Side-chain swaps in a nanobody against trigger factor

The target is the FKBP-type PPIase domain of trigger factor from Solibacter usitatus.

Target sequence: GDFAVVSLESLEGVSGDPVKTDEMQLEIGAKETFEAFNENLRGLSPGDEKDFEVEYPADYGSEKLAGRKVKFHAVVKGLRKKELP

Starting nanobody, numbered sequentially along the chain: EVQLVESGGGVVQPGRSLRLSCAASGFPFSQYIMHWVRQAPGKGLEWIGNIDFFGNTNYNPSLKSLVTISRDDSTNTLYLQMNSLRAEDTAIYYCAREDHNIFSPPTPGGYFDYWGKGTLVTVSS

Modelled complex:
Amino acid sequence: GDFAVVSLESLEGVSGDPVKTDEMQLEIGAKETFEAFNENLRGLSPGDEKDFEVEYPADYGSEKLAGRKVKFHAVVKGLRKKELP
Amino acid sequence: EVQLVESGGGVVQPGRSLRLSCAASGFPFSQYIMHWVRQAPGKGLEWIGNIDFFGNTNYNPSLKSLVTISRDDSTNTLYLQMNSLRAEDTAIYYCAREDHNIFSPPTPGGYFDYWGKGTLVTVSS
């Protein structure tokens, strides 16, 4: 239920240049989240890093990711509690 | 709450250019794929194009030479630049959010879960 603030960088699997994001929020354990993210980020603390693969379906909206196995380097920047309404 | 508000519409002369904006709030804008869609009077929805969370764009092939989509994640704003406008470009222009982000798979069949109210562009002399 809590959120991780993560950065991602592609190591393998994207077409063309590597992709990178800064400080994105991920709800840990959310049902709709790719299990690769949940499995690999569960239990990490700020400052921890991990490399893992995520397989994106062919009908995904991002052409860089669609139909690909992408190896990400993830850095956990912080943890935040889920704010209730 | 998620809000998308389009602006920049109005009456323009044929052959002119126009830039539309979509102000986003209530969600982590940089994590989402964003789309522009339009609806001409009496017609169905027409997809214009999208921009993903890396800044890569895809366009409706029939409009590709006339439009450019960009985003500014620091201001949570999506843009549509339209050039060489024609009377058939008269429409309500909507921005829309794809229902998933980089961390999640799409809903089967693809889906836009939030839409703006639209901004009217009228191309007329």

Every structure and outcome here is a computed view of the interface, not a laboratory result.

The thing to know about the nanobody swaps p.Asp52Ile/p.His100Tyr is that together they greatly weaken the predicted interaction. In the starting binder, Asp52 in CDR2 hydrogen-bonds to target Ser62, and His100 in CDR3 rests against target Tyr60. Isoleucine cannot make that side-chain bond, but the variant has no reliable placement, and neither swap can be blamed alone. The starting sequence remains the working design.

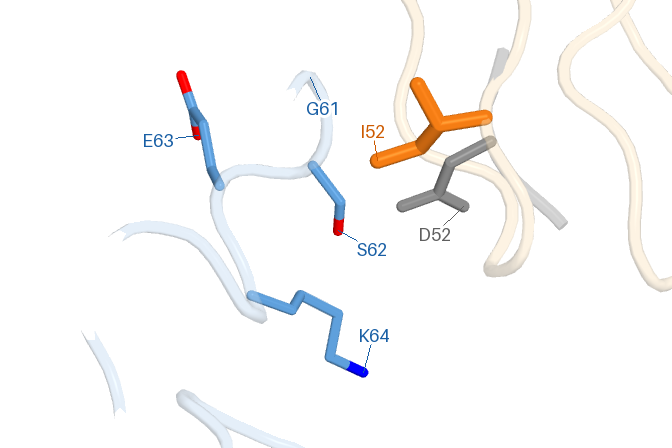
The p.Asp52Ile swap beside target Gly61 to Lys64, with the old side chain gray, the new one orange and target residues blue. The close-ups each come from a single predicted structure, whose polar contacts are dashed; the text follows the consensus of the predictions, so the two can differ.

The p.Ser104Thr variant, modelled in complex with the target, seems no different as a binder. This CDR3 residue gives up a backbone hydrogen bond to target Tyr60 and instead touches target Glu32, perhaps an even trade. Serine stays.

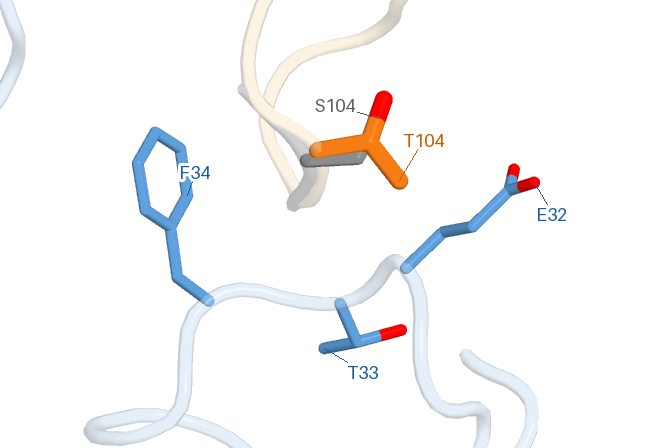
The p.Ser104Thr swap beside target Glu32, Thr33 and Phe34.

The p.Ile33Phe variant is expected to bind less avidly than the working design. Ile33 in CDR1 lies against target Gly61 and Ser62, where a rigid ring may be too bulky, although the new complex is too uncertain to show this. Isoleucine stays.

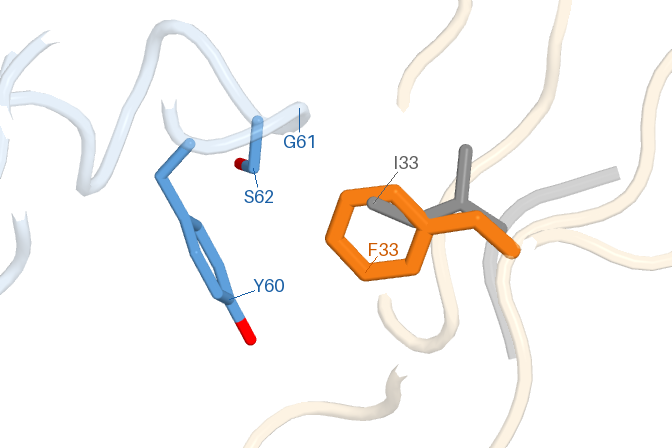
The p.Ile33Phe swap near target Tyr60, Gly61 and Ser62.

The thing to know about p.Phe103Trp is that it strengthens the predicted interaction. Phe103 in CDR3 sits among the hydrophobic target residues Val6, Met24, Leu26 and Phe37, with a backbone-to-backbone hydrogen bond to target Phe34. Tryptophan keeps these contacts, reaches target Leu8 and hydrogen-bonds to the backbone of target Gln25. Its larger ring and NH donor probably suit the pocket better.

Nearby, binder Ile102 trades contact with target Leu65 for Met24, and binder Ile102 and Ser104 lose their backbone bonds to target Tyr56 and Tyr60, respectively. Trp103 enters the working design.

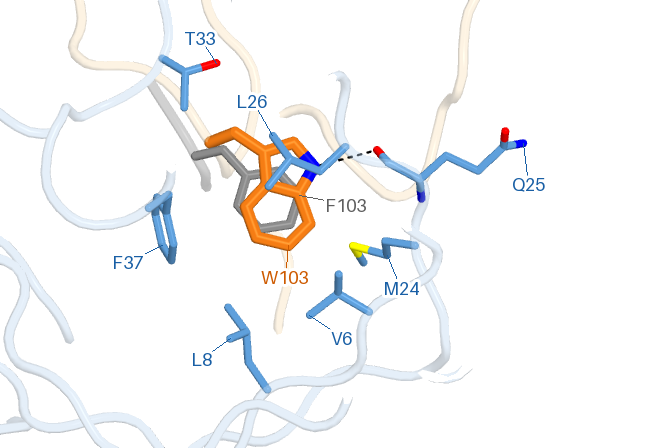
The p.Phe103Trp swap among target Val6, Leu8, Met24, Gln25, Leu26 and Phe37.

Modelled with the target, the p.Asn101Arg variant seems a much weaker binder. Asn101 in CDR3 only grazes target Tyr60, and the arginine design cannot be placed with confidence, so the contacts leave the loss unexplained. Asparagine is retained.

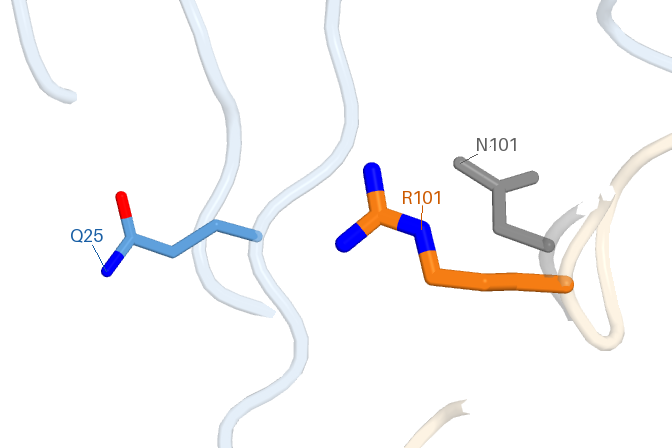
The p.Asn101Arg swap near target Gln25.

The p.Asp52Leu variant is predicted to bind far less avidly than the working design. Leucine is close to aspartate in size but cannot continue its hydrogen bond to target Ser62, and no dependable complex emerges. This single swap suggests that the site needs a polar partner, which may also explain the earlier isoleucine design. Asp52 stays.

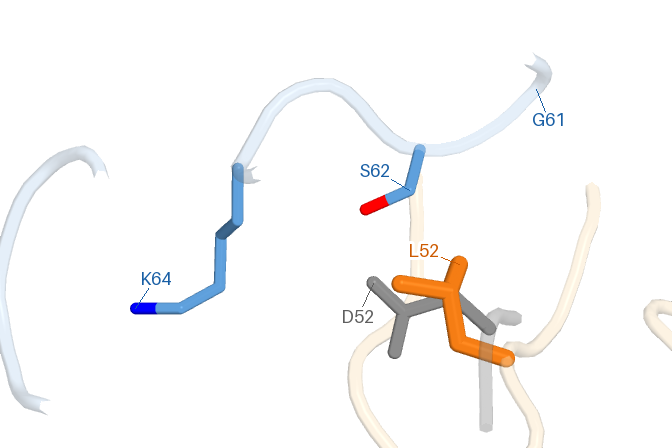
The p.Asp52Leu swap beside target Gly61, Ser62 and Lys64.

The point about p.His100Glu/p.Pro108Lys is that the pair weakens the modelled interaction. Binder Glu100 still touches target Tyr60 and gains a hydrogen bond to the backbone of target Gly61, while binder Asn50 loses its own bond there. Position 108 in CDR3 makes no lasting target contact before or after. Losing either the histidine ring or the stiffness of proline could be responsible, and both swaps are dropped.

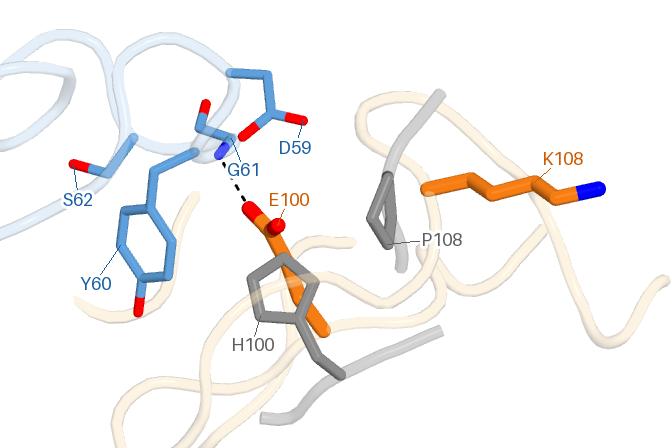
The p.His100Glu/p.Pro108Lys swaps with target Asp59 to Ser62.

The p.His100Tyr/p.Thr107Arg variant, modelled in the complex, seems a stronger binder. Binder Tyr100 keeps a ring against target Tyr60 and adds a hydrogen bond to the backbone of target Gly61. Position 107 in CDR3 has no persistent target contact with either side chain. The new bond is the visible change, but this design cannot apportion the credit. Both swaps join the working design.

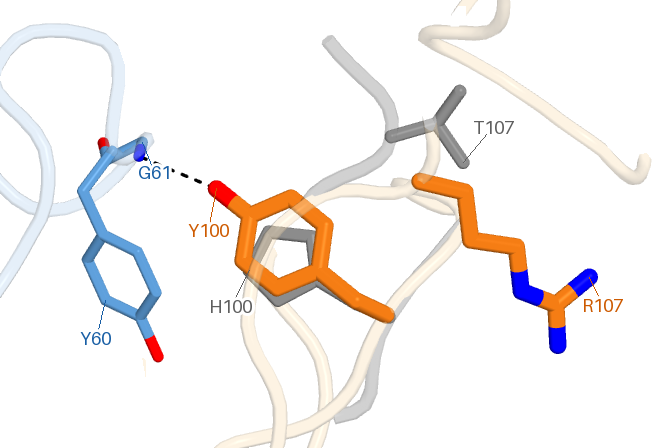
The p.His100Tyr/p.Thr107Arg swaps with target Tyr60 and Gly61.

The p.Tyr100Arg variant is expected to bind much less avidly than the working design. Arginine still reaches target Tyr60 but loses the bond to target Gly61. A flexible, charged chain is probably a poorer partner for this surface than an aromatic ring. Tyr100 stays.

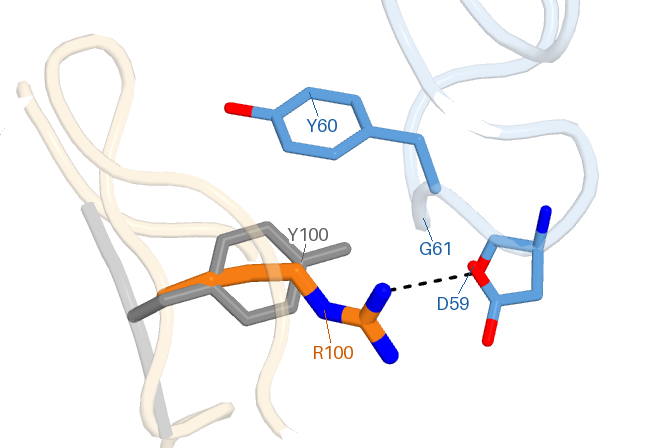
The p.Tyr100Arg swap beside target Asp59, Tyr60 and Gly61.

The thing to know about p.Trp103Phe/p.Ser104Thr is that it sharply weakens the predicted interaction. Phenylalanine gives up target Leu8 and Gln25, and binder Ile102 slips from target Met24. Thr104 keeps the contact that serine now makes with target Glu32. New backbone bonds from binder residues 101, 102 and 104 apparently fail to make up for a less completely filled pocket, though the two swaps are not separated here. Neither is kept.

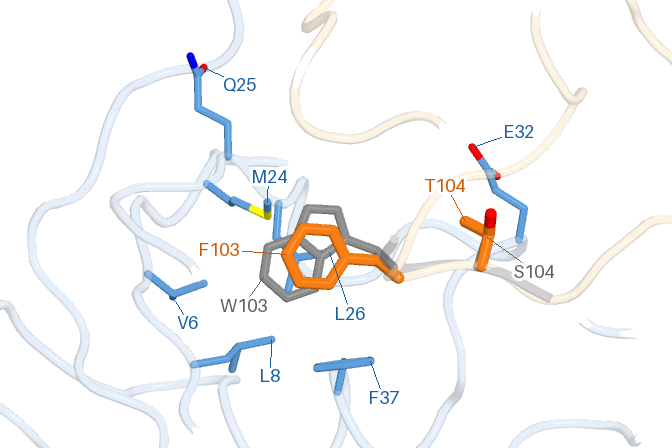
The p.Trp103Phe/p.Ser104Thr swaps with target Leu8, Met24, Gln25, Glu32 and Phe37.

In the modelled complex, the p.Ser30Arg variant appears to be a stronger binder. Ser30 in CDR1 only brushes target Met24. Arginine lies against that methionine and hydrogen-bonds to the backbone of target Asp22 and Glu23, although binder Ile102 loses its own Met24 contact. The long side chain plausibly brings donors to carbonyls beyond serine's reach, and its positive charge may suit this acidic loop. Arg30 is carried forward.

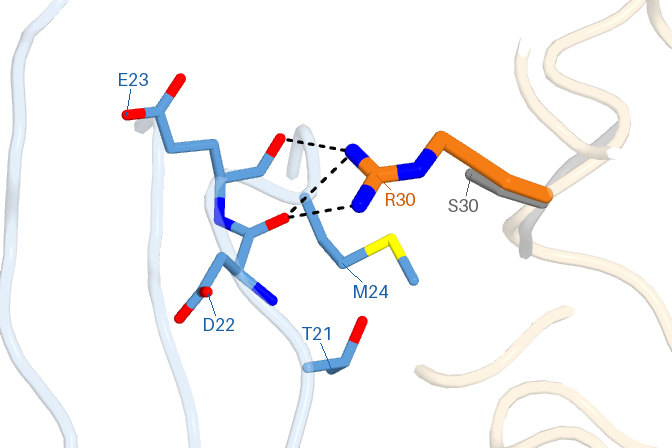
The p.Ser30Arg swap beside target Thr21 to Met24.

The p.Tyr100His variant is predicted to bind about as well as the working design. Histidine keeps contact with target Tyr60 without bonding to target Gly61, so the ring seems to matter more than the bond. The earlier paired gain may therefore owe something to binder Arg107, though no direct contact explains how. Tyr100 remains.

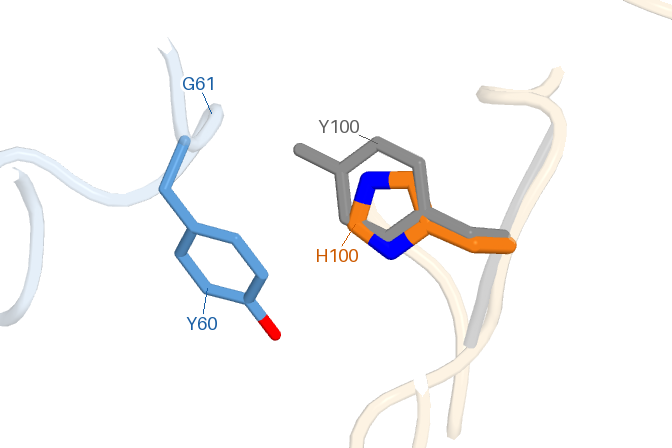
The p.Tyr100His swap beside target Tyr60 and Gly61.

The point about p.Trp103Phe on its own is that it weakens the computed interaction. Contacts with target Leu8 and Gln25 disappear again, and binder Arg30 loses its bond to target Glu23. Binder Phe53, Phe54 and Asn101 pick up contacts elsewhere, but these seem to be worth less than a well-filled pocket. Trp103 stays.

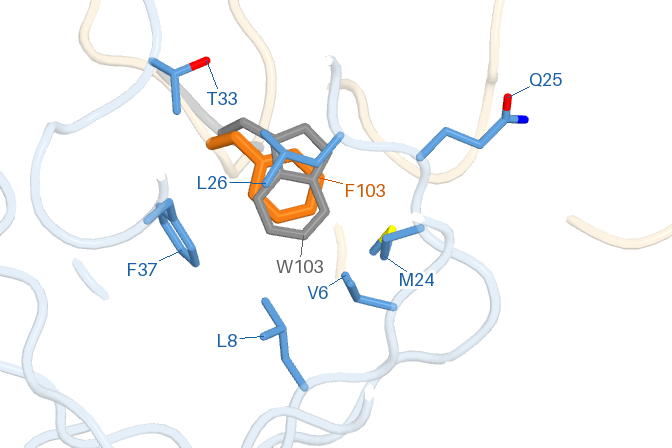
The p.Trp103Phe swap among target Val6, Leu8, Met24, Gln25, Leu26 and Phe37.

The p.Glu98Asp variant, modelled with the target, seems a weaker binder. Glu98 in CDR3 lightly touches target Gly61. Aspartate loses that touch, and binder Asn58 parts from target Glu63. Since the charge is unchanged, side-chain length probably matters, though such sparse contacts explain little. Glutamate is retained.

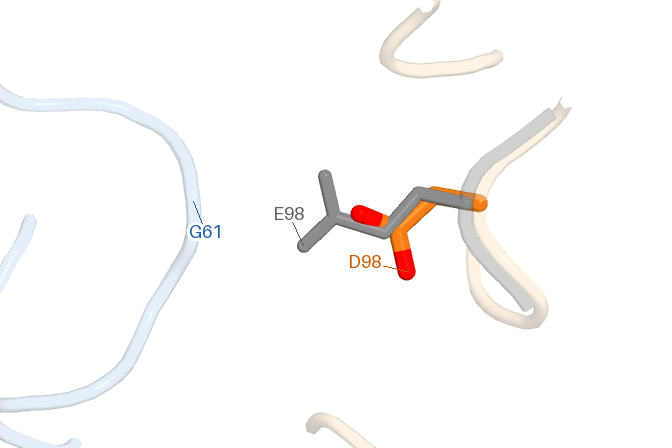
The p.Glu98Asp swap near target Gly61.

The p.Phe54His/p.Thr57Arg variant is expected to bind far less avidly than the working design. In CDR2, Phe54 covers target Val19, Thr21 and Leu65, whereas Thr57 has no regular target partner. Polar histidine may suit this largely hydrophobic patch poorly, but the variant's position is uncertain and arginine could share the blame. Both swaps are discarded.

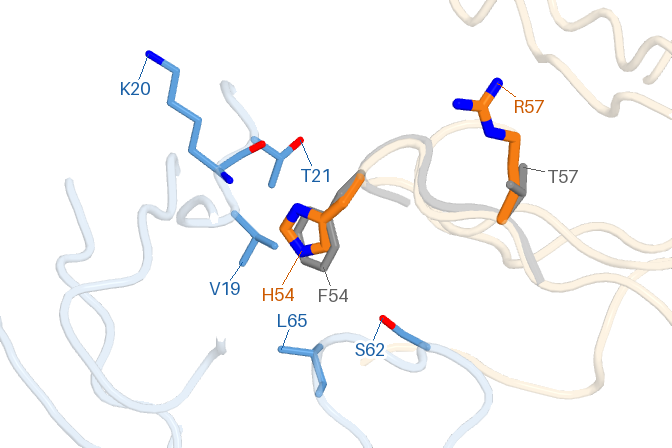
The p.Phe54His/p.Thr57Arg variant, superimposed on the working design's pose, near target Val19, Thr21 and Leu65.

The thing to know about p.Ile102Val/p.Ser104Thr is that it weakens the predicted interaction. Ile102 in CDR3 skims target Thr21, Met24, Phe37 and Tyr60, and the shorter valine reaches only Phe37 and Tyr60. Binder position 104 still meets target Glu32, while binder Arg30 loses its bond to target Glu23 and binder Phe53 gains target Leu65. Threonine alone is neutral in the starting design, which tentatively implicates valine. Neither swap is kept.

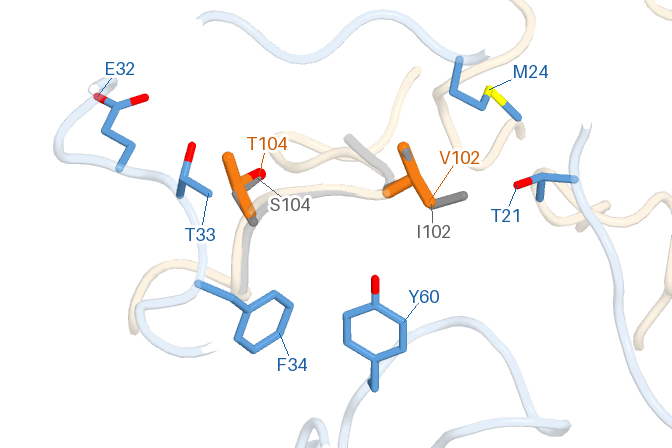
The p.Ile102Val/p.Ser104Thr swaps with target Thr21, Met24, Glu32, Phe34 and Tyr60.

Modelled in the complex, the p.Trp103Tyr variant seems a far weaker binder. Tyrosine retains target Met24, Leu26, Phe37 and the backbone bond to Phe34, but loses Val6, Leu8 and Gln25. The gains elsewhere match those seen with phenylalanine, yet the setback is larger, perhaps because a hydroxyl is costly to bury among hydrophobic side chains. Tryptophan stays.

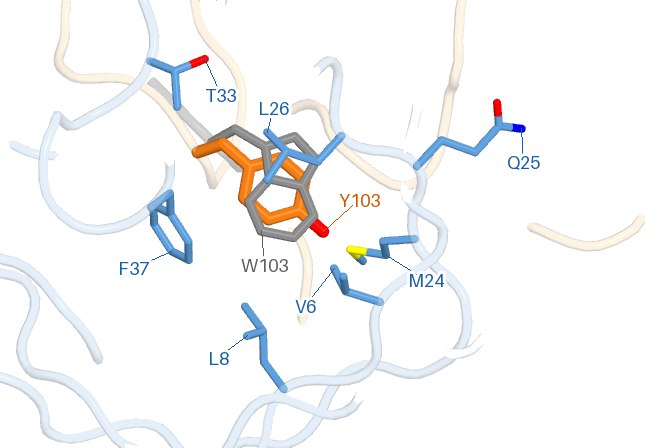
The p.Trp103Tyr swap among target Val6, Leu8, Met24, Gln25, Leu26 and Phe37.

The p.Arg30Lys/p.Ser104Pro variant is predicted to bind much less avidly than the working design. Lysine keeps the charge but lacks arginine's broad guanidinium group for bridging the backbone of target Asp22 and Glu23. Proline constrains the binder loop where serine meets target Glu32. Without a trustworthy complex, either explanation remains possible, and neither swap is adopted.

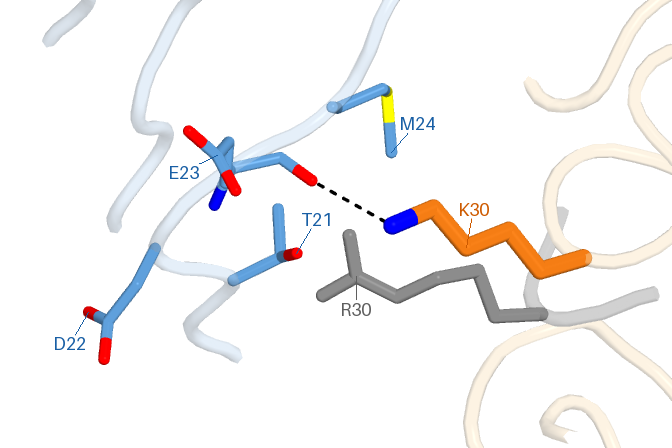
The p.Arg30Lys swap beside target Thr21 to Met24.

The point about p.Ser104Pro alone is that it greatly weakens the modelled interaction. Serine rests against target Glu32, whereas the proline design finds no convincing placement. Proline removes a backbone NH and restricts the chain next to binder Trp103, so it may distort the loop in a way that threonine does not. This swap could account for the preceding loss, leaving lysine's effect unknown. Ser104 stays.

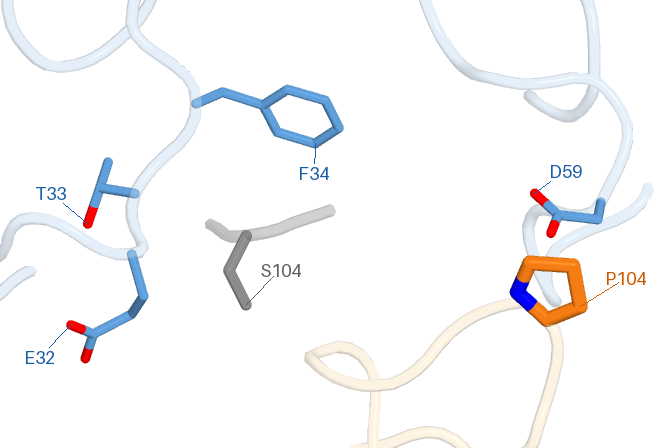
The p.Ser104Pro variant, superimposed on the working design's pose, near target Glu32, Thr33, Phe34 and Asp59.

The best design overall carries p.Ser30Arg/p.His100Tyr/p.Phe103Trp/p.Thr107Arg. It is predicted to bind far better than the starting nanobody, with moderate confidence in the modelled interface.

Final sequence: EVQLVESGGGVVQPGRSLRLSCAASGFPFRQYIMHWVRQAPGKGLEWIGNIDFFGNTNYNPSLKSLVTISRDDSTNTLYLQMNSLRAEDTAIYYCAREDYNIWSPPRPGGYFDYWGKGTLVTVSS

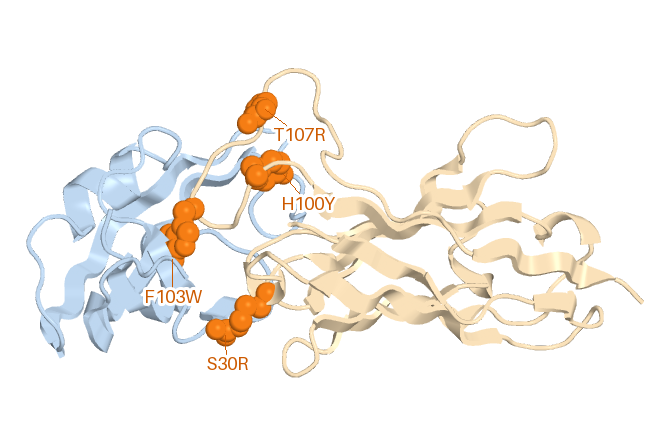
The whole final complex, with the target pale blue, the binder pale orange and side chains that differ from the start as orange spheres.

Against this target, the predictions favor tryptophan at binder position 103, where it fills a hydrophobic pocket and bonds to the backbone of target Gln25. They favor arginine at 30, reaching the backbone of target Asp22 and Glu23, and a ring at 100, either tyrosine or histidine, against target Tyr60. Binder Asp52 is worth keeping as a polar partner for target Ser62, and Ile33, Glu98 and Asn101 each outperform the one replacement tried. Support for hydrophobic Phe54, for Ile102 and for Arg107 in the binder is less direct, because it comes only from paired swaps.

The predictions disfavor aliphatic side chains at binder position 52, phenylalanine at 33, a shorter acid at 98, arginine at 100 or 101, smaller rings at 103 and proline at 104. Added hydrogen bonds alone are a poor guide here: the clearest predicted gains come from side chains that both extend the packing and bond to the target's backbone.